# Side-chain swaps in a nanobody against ClpS

The site on the ATP-dependent Clp protease adaptor protein ClpS, from Bacteroidota, posed a problem of mixed chemistry. Its helices set aromatic and aliphatic side chains among charged ones, and beside them ran a largely polar, acidic loop. A binder had to meet both kinds of surface within one small footprint.

Target sequence: MNTPHIHIYAAVKPEEEHDVDVLTDVQQPWSLIVWNDEVNTFDWVIETLVDVCGHSEEQAEQCALMIHFKGKYAVKNGDYDTLKPMCDAITERGIGATVETVADK

Starting nanobody (VHH) sequence: EVQLVESGGGLVKPGGSLRLSCAASGFTLSNYVNAWFRQAPGKEREFVSAISSGGVTLYADSVKGRFTISRDNAKNSLYLQMNSLRAEDTAVYYCAAANSDRKDGKMDYWGQGTLVTVSS

Co-folded model of the target and the binder:
């Protein structure tokens, strides 16, 4: 169906607004991954996530199920300097954890 | 003499519903993580759903929104309500249980399986 409609837009330009953005591509480039290994029992993983990451008990149980049945889970996203101390605290408790970028594994 | 015995499998048309049951004896299900797995012909066994001892549930993405896991502690039984069934849900379904301190994603006990066939 051809219904031609002609609009004249004022050329606006906008400058778009500038908020930029910019820092752009790295707003949350990191994930704290917890791995299913020798020390990731449900009870211990739940206690650790509550204590270290501040998760509610329900959130920690959900993470523990994911780690147990899917092998690993990204339990928190953020910048490296925020996640690294959490990762260290988790690994000090004997649970396997890494901080990885979205582009890395 | 720990046993898990599944029942409720059968033939159902696409879009239909079926409810699987798993009766446990020799141990108390609610002290364990309980789960359903399935294995289609020619495929590896895959995770379907789990419920923790605290009642928190997890679902595989392929069944989320269609399947519901539940546990009746008084009957020591686990259930899987399966709605909106599709041909790709055809599989042998297994009930399983793992102690809450179990490591590495493995289950301590498995049932014998019940066959679900979704076919027109």
């Amino acid at each position: 169906m051809n219904t031609p409609h002609i609009h004249i837009y004022a050329a606006v330009k906008p400058e778009e607004e500038h908020d930029v953005d910019v820092l752009t591509d790295v707003q949350q480039p990191w994930s704290l991954i917890v791995w299913n290994d020798e020390v990731n029992t449900f009870d211990w993983v739940i206690e650790t996530l509550v204590d270290v990451c501040g998760h509610s008990e329900e959130q920690a149980e959900q993470c523990a199920l994911m780690i147990h049945f899917k092998g690993k889970y990204a339990v928190k996203n953020g910048d490296y300097d925020t996640l690294k101390p959490m990762c260290d605290a988790i690994t000090e408790r004997g649970i396997g954890a890494t901080v990885e970028t979205v582009a890395d594994k | 003499e720990v046993q898990l015995v599944e029942s409720g499998g059968g033939l159902v048309k696409p879009g239909g519903s079926l409810r699987l049951s798993c009766a446990a004896s020799g141990f108390t299900l609610s002290n364990y993580v309980n789960a359903w797995f399935r294995q289609a012909p020619g495929k590896e066994r895959e995770f379907v759903s789990a419920i923790s001892s605290g009642g928190v549930t997890l679902y595989a993405d392929s069944v989320k929104g269609r399947f519901t896991i539940s546990r009746d502690n008084a009957k020591n039984s686990l259930y899987l309500q399966m709605n909106s069934l599709r041909a790709e849900d055809t599989a042998v379904y297994y009930c399983a249980a793992a102690n809450s301190d179990r490591k590495d994603g493995k289950m301590d006990y498995w049932g014998q399986g019940t066959l679900v066939t979704v076919s027109s």

All structures and binding outcomes here were computed, and none was measured. Residues are numbered sequentially along each chain rather than by an antibody scheme.

In the starting model, binder residues V33, A35, F37, F47, A50, L58 and M107 surrounded target F69. CDR2 lay along target E61, Q62, L65 and M66, while CDR3 reached target E38, T41, F42 and D43. Each candidate in this ranked series carried one swap and was compared with the working design, the best sequence up to that point.

## L58E

L58E probably left the binder holding the target less tightly, according to the prediction. Binder L58, in CDR2, had rested against target L65, M66 and F69, and the glutamate variant could not be placed reliably on the target. A likely reason was the cost of stripping water from a carboxylate beside three nonpolar side chains. The leucine stayed.

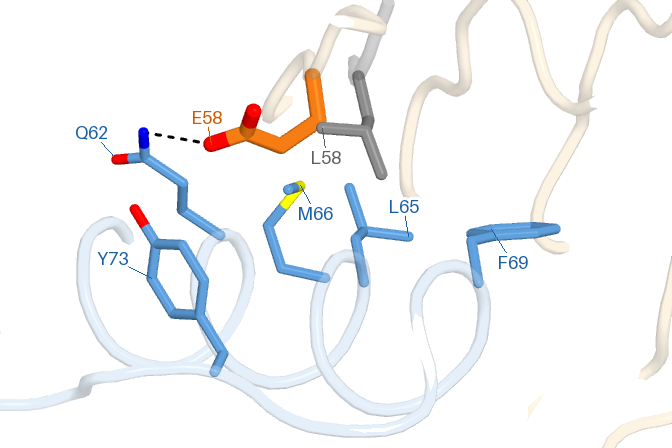
L58E is shown near target Q62, L65, M66, F69 and Y73, with the old side chain in gray, the new one in orange and target residues in blue. The close-ups each come from a single predicted structure, whose polar contacts are dashed; the discussion ignores those that don't recur across predictions.

## K106R

K106R left predicted binding essentially unchanged. The CDR3 lysine had only grazed target H68, and arginine brushed both E38 and H68. Elsewhere, binder V56 lost contact with target E61, binder K103 left target T41, and binder S100 lost its backbone hydrogen bond to target F42. Those losses did not show in the outcome, and the swap was not kept.

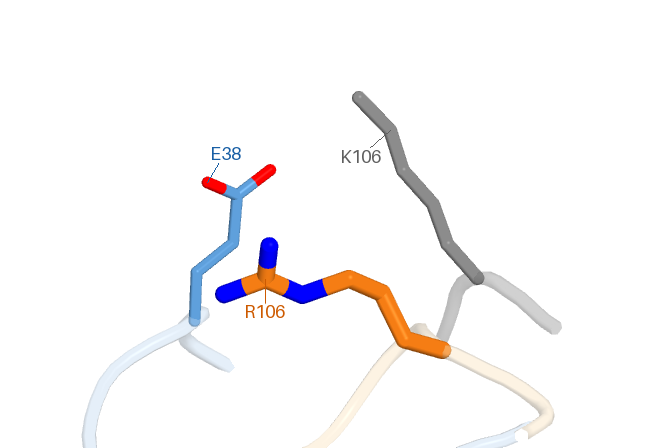
K106R is shown with target E38.

## S52E

The S52E variant was expected to bind less avidly than the working design. Binder S52, in CDR2, had hydrogen-bonded to target E61 and touched L65. Glutamate gave no dependable model of the complex, plausibly because it replaced a small hydrogen-bond donor with a longer side chain carrying the same charge as E61. The candidate was set aside.

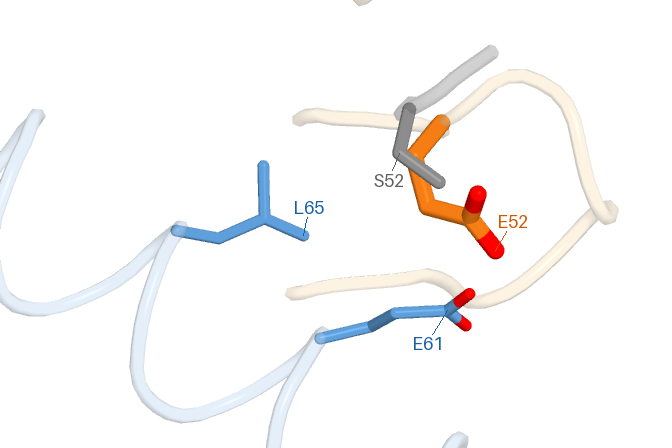
S52E is shown with target E61 and L65.

## S52R

In the prediction, S52R probably loosened the binder's hold. Arginine might in principle have paired with target E61, but no trustworthy pose emerged to replace the serine's contacts with E61 and L65. Since both charges fared poorly here, limited room seemed a better explanation than charge alone. Serine was retained.

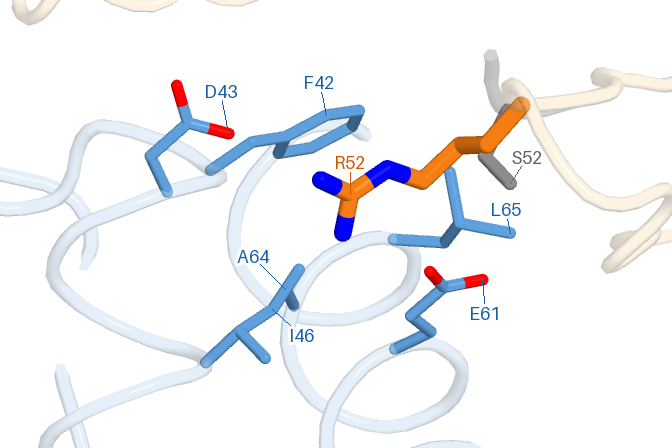
The S52R variant is laid onto the earlier design's pose, beside target F42, D43, I46, E61, A64 and L65.

## M107A

M107A weakened modelled binding. Binder M107, in CDR3, had formed part of the nonpolar enclosure around target F69, and the alanine variant's position on the target was uncertain. Cutting the side chain back to a methyl group presumably left part of the aromatic ring uncovered. The working design kept its methionine.

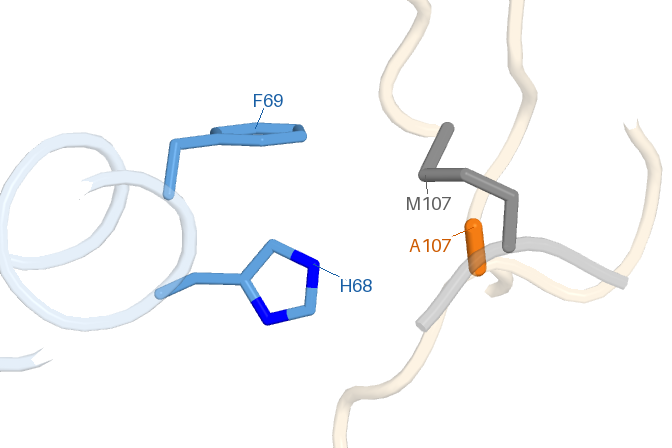
M107A is shown with target H68 and F69.

## L58D

The L58D variant was predicted to bind less avidly than the working design and was dropped. Leucine's contacts with target L65, M66 and F69 again gave way to an unreliable model. Aspartate is shorter than glutamate, so their shared outcome suggested that this oily patch disfavored a negative charge at either length.

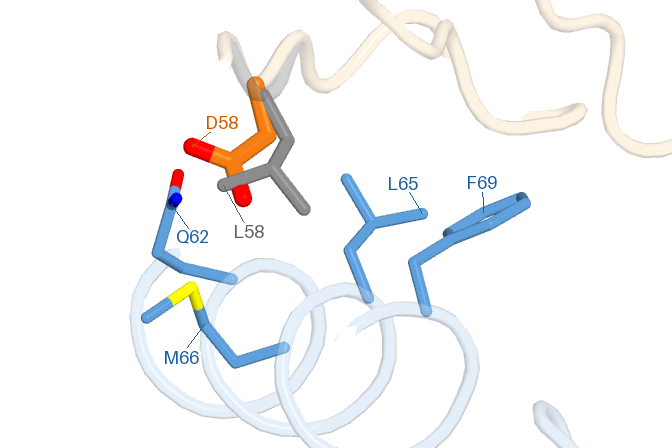
The L58D variant is overlaid on the earlier design's pose, with target Q62, L65, M66 and F69.

## S52N

S52N probably left the binder less tightly bound, as computed. Asparagine is neutral and can donate a hydrogen bond, yet no convincing pose showed it taking over serine's contacts with target E61 and L65. This supported the inference that even a modest increase in size was hard to accommodate. The swap was not adopted.

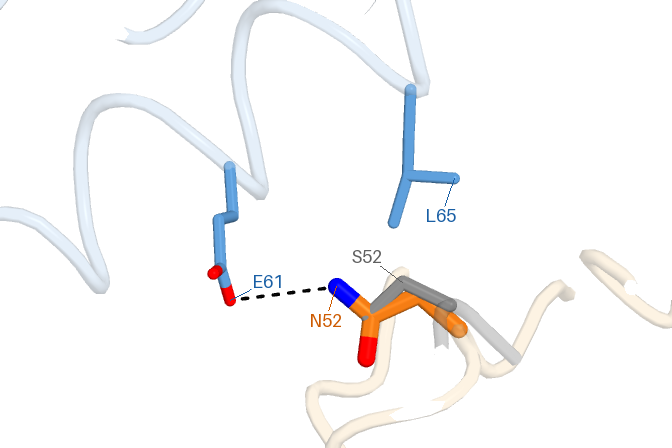
S52N is shown with target E61 and L65.

## G54W

G54W reduced predicted binding. Binder G54, in CDR2, had made only glancing contact with target E61, and the tryptophan variant could not be positioned with confidence. The indole may have crowded the interface, or the loop may have needed glycine's backbone freedom; the contacts did not settle which. Glycine remained.

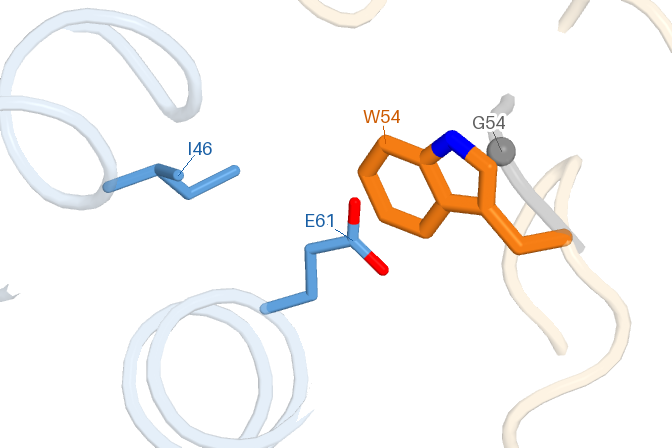
G54W is shown with target I46 and E61.

## V56W

The V56W variant was expected to hold the target less avidly than the working design. Binder V56, also in CDR2, had sat against target E61, Q62 and L65, whereas tryptophan yielded no well-defined complex. A compact side chain seemed to suit this helix face better than a broad ring, and valine was kept.

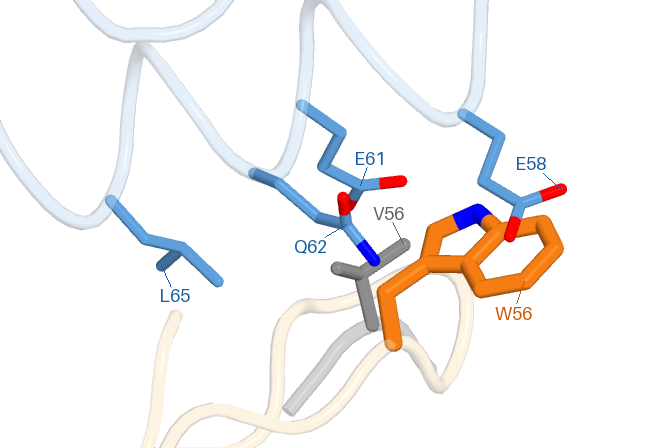
V56W is shown with target E58, E61, Q62 and L65.

## S100T

By the prediction, S100T probably tightened the binder's hold. Binder S100, in CDR3, had made a backbone-to-backbone hydrogen bond with target F42 and a hydrogen bond to D43. Threonine preserved both and added a backbone-to-backbone bond with D43. Its branched side chain retains the hydroxyl while restricting the main chain, which may have steadied the loop against the target. This candidate became the working design.

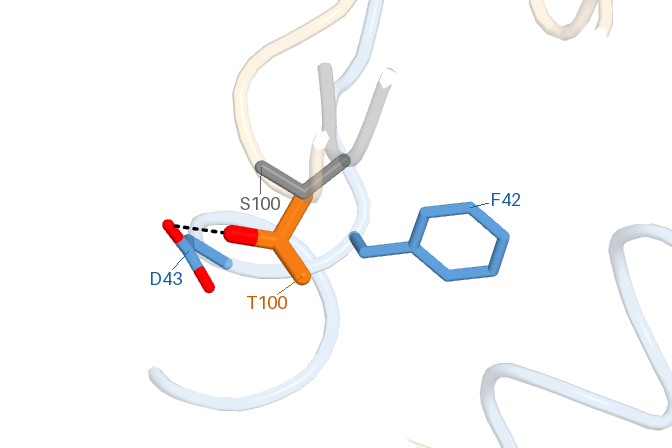
S100T is shown with target F42 and D43.

## S52N revisited

Made on the new working design, S52N greatly weakened predicted binding. Once more, serine's hydrogen bond to target E61 and its contact with L65 gave way to a complex that could not be modelled reliably. The change in CDR3 had apparently not relaxed the constraint in CDR2, and binder S52 stayed.

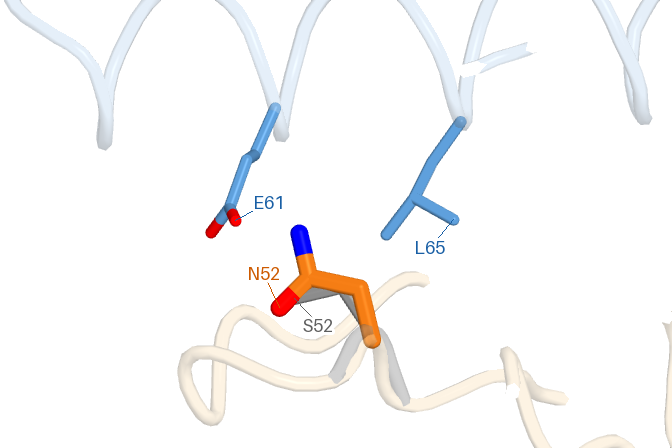
The S52N variant is laid onto the earlier design's pose, next to target E61 and L65.

## L58I

The L58I variant was predicted to bind more avidly than the working design. Isoleucine met the same target residues as leucine, namely L65, M66 and F69, so the contacts alone did not explain the gain. Unlike the two acidic swaps, it preserved a nonpolar surface, and its different branching may have fitted the helix more closely. The working design now carried L58I/S100T.

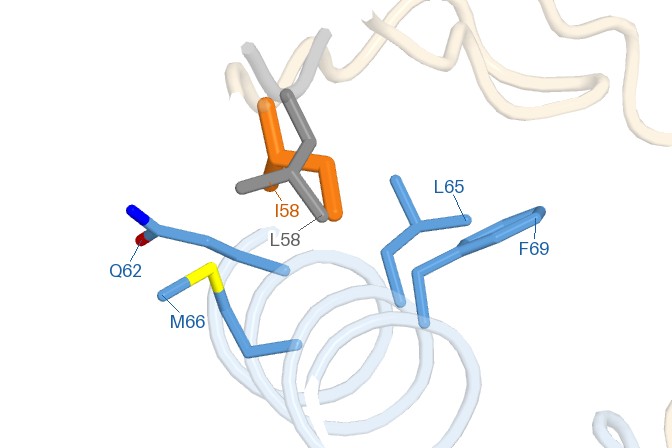
L58I is shown with target Q62, L65, M66 and F69.

## N99I

N99I probably left the modelled binder holding less tightly. Binder N99, in CDR3, had lightly touched target F42, and isoleucine found no consistent partner. Binder K103 gained contact with target F42, as did binder D104 with target E38. However, binder V56 left target E58, and target K70 lost both a hydrogen bond to the backbone of binder Y59 and a salt bridge with binder D61. The effect seemed indirect, perhaps a change in loop shape that shifted the binder. The swap was discarded.

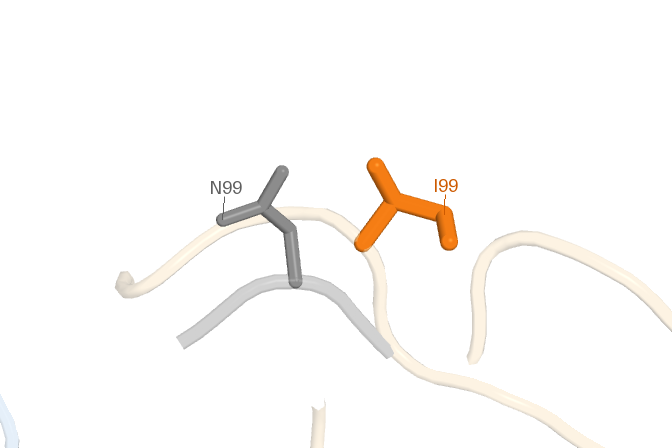
N99I is shown with the old binder laid onto the new pose and no target residue near enough to draw.

## V33Y

V33Y sharply weakened computed binding. In the working design, this CDR1 valine touched target F42, L65 and F69, while tyrosine reached only F42 and L65. Binder V56 also lost target E58, and the backbone hydrogen bonds from binder Y59 to target K70 and from binder T100 to target F42 disappeared. The larger ring plausibly wedged the surfaces apart near the center of the interface. Valine stayed.

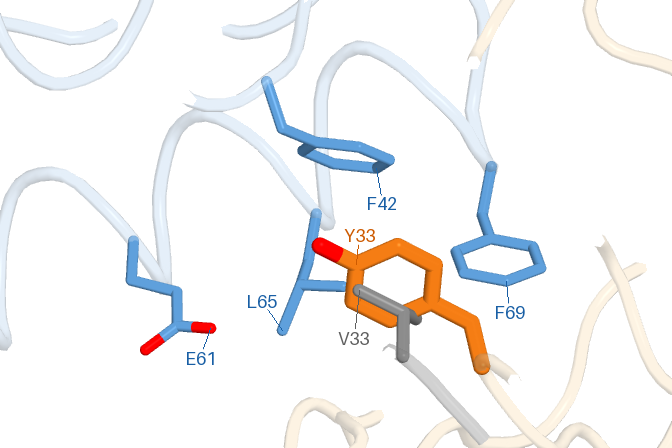
V33Y is shown with target F42, E61, L65 and F69.

## K103R

The K103R variant was expected to bind about as well as the working design. Binder K103, in CDR3, had leaned on target T41. Arginine instead lay against target V39 and formed a backbone-to-backbone hydrogen bond with it. Neither basic side chain made a salt bridge to the acidic loop, and one surface contact seemed simply to have been traded for another. The swap was not carried forward.

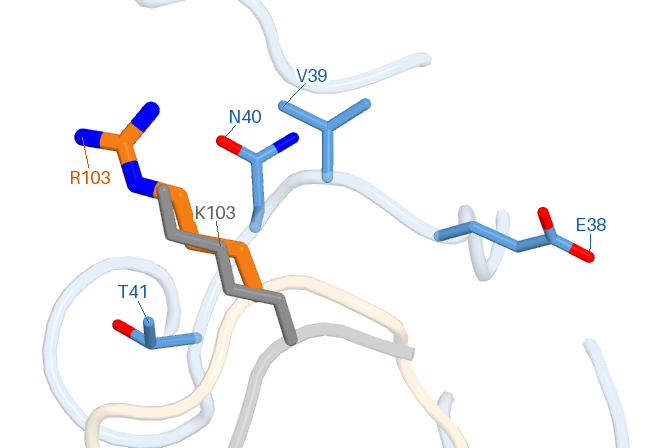
K103R is shown with target E38, V39, N40 and T41.

## K103I

K103I probably left the binder gripping the target far more tightly, according to the prediction. Where lysine had rested on target T41, isoleucine nestled among target N40, F42, V45, A64, I67 and H68, and its backbone hydrogen-bonded to those of target D37 and N40. A branched hydrocarbon apparently could occupy a largely nonpolar pocket in which lysine or arginine would have had to bury a charge.

Binder D104 also gained a backbone-to-backbone bond with target D37, binder T100 settled against target F42, and binder S52 against target E61. In exchange, binder I58 lost target F69, and binder Y59 and D61 lost their links to target K70. The pocket seemed to outweigh those losses, and L58I/S100T/K103I became the working design.

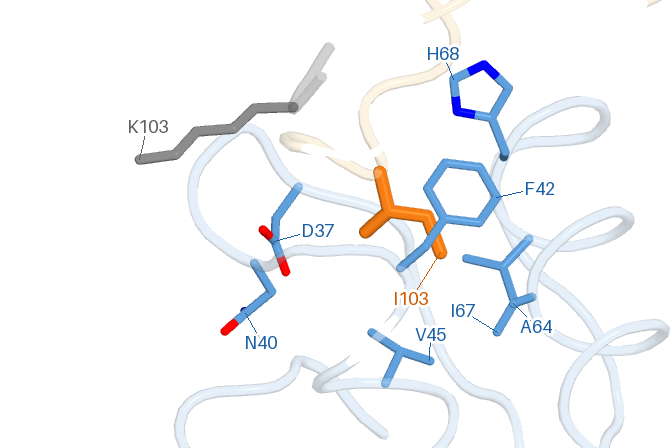
K103I is shown with the old binder laid onto the new pose, among target D37, N40, F42, V45, A64, I67 and H68.

## T100E

T100E made no clear difference to predicted binding. Glutamate kept threonine's backbone hydrogen bond and close contact with target F42, although it brought a negative charge near target D43 and E61. The main-chain bond may have been what mattered in this pose, with water screening the like charges. Threonine was retained.

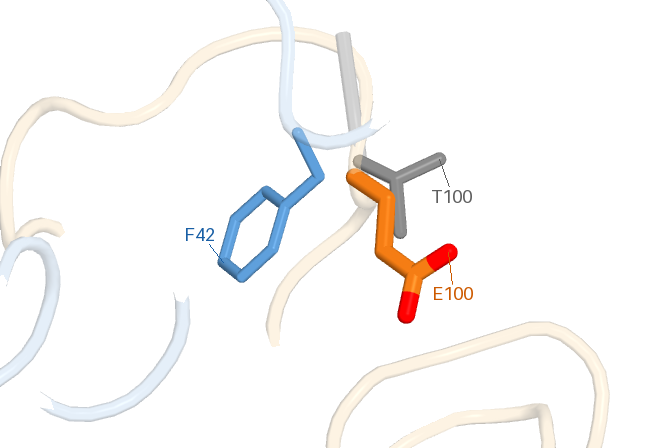
T100E is shown with target F42.

## I103S

The I103S variant was predicted to bind less avidly than the working design. Serine gave up the pocket and the bonds to target D37 and N40, touching and backbone-bonding to target V39 as arginine had. Binder D104 lost target D37 and E38. Binder I58 regained target F69, and binder T100 exchanged its packing against target F42 for hydrogen bonds to D43, but these did not compensate. The result suggested that isoleucine's nonpolar bulk mattered beyond the removal of a charge, and isoleucine stayed.

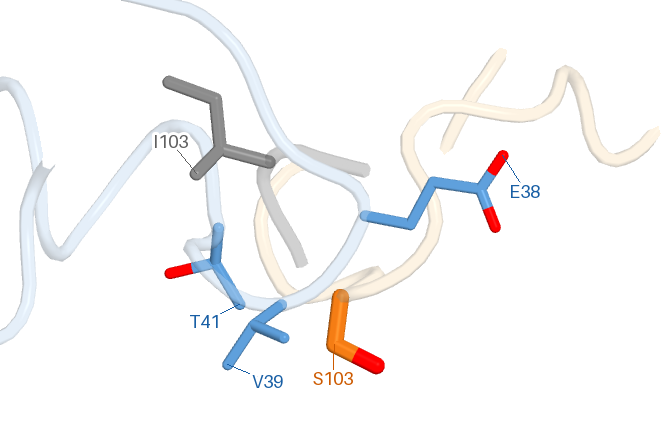
I103S is shown with the old binder laid onto the new pose, beside target E38, V39 and T41.

## L58I/S100T/K103I

The best design of the series carried L58I/S100T/K103I. It was predicted to bind far better than the starting nanobody, and its interface was modelled with confidence.

Final sequence: EVQLVESGGGLVKPGGSLRLSCAASGFTLSNYVNAWFRQAPGKEREFVSAISSGGVTIYADSVKGRFTISRDNAKNSLYLQMNSLRAEDTAVYYCAAANTDRIDGKMDYWGQGTLVTVSS

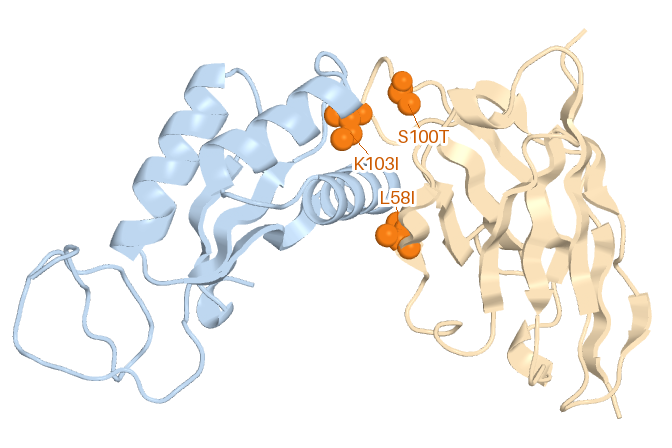
The whole final complex is shown with the target in pale blue, the binder in pale orange and the L58I/S100T/K103I side chains as orange spheres.

## What ClpS wanted from a binder

Above all, the predictions favored a branched nonpolar side chain at binder position 103, where isoleucine filled the pocket lined by target F42, V45, A64, I67 and H68. Lysine, arginine and serine all remained at the neighboring loop. Backbone hydrogen bonds framed this anchor, joining binder T100 to target F42, binder I103 to target D37 and N40, binder D104 to target D37, and binder G105 and K106 to target H68. At position 100, threonine outranked serine, and glutamate was tolerated with I103 in place.

The other nonpolar center was target F69, enclosed by binder V33, A35, F37, F47, A50 and M107. Of these, only positions 33 and 107 were varied, and the models preferred compact valine at the first and long methionine at the second. In CDR2 they favored a small hydrogen-bond donor, serine, at 52 facing target E61, along with glycine at 54, valine at 56, and isoleucine at 58 against target L65 and M66.

The predictions argued against acids at binder position 58, larger side chains at 52, bulky aromatics at 33, 54 or 56, trimming 107 to alanine, and isoleucine at 99. Although the site was acidic, no swap to arginine improved predicted binding. The favored binder met the polar groups largely through its backbone and fitted nonpolar side chains of suitable size against the rest.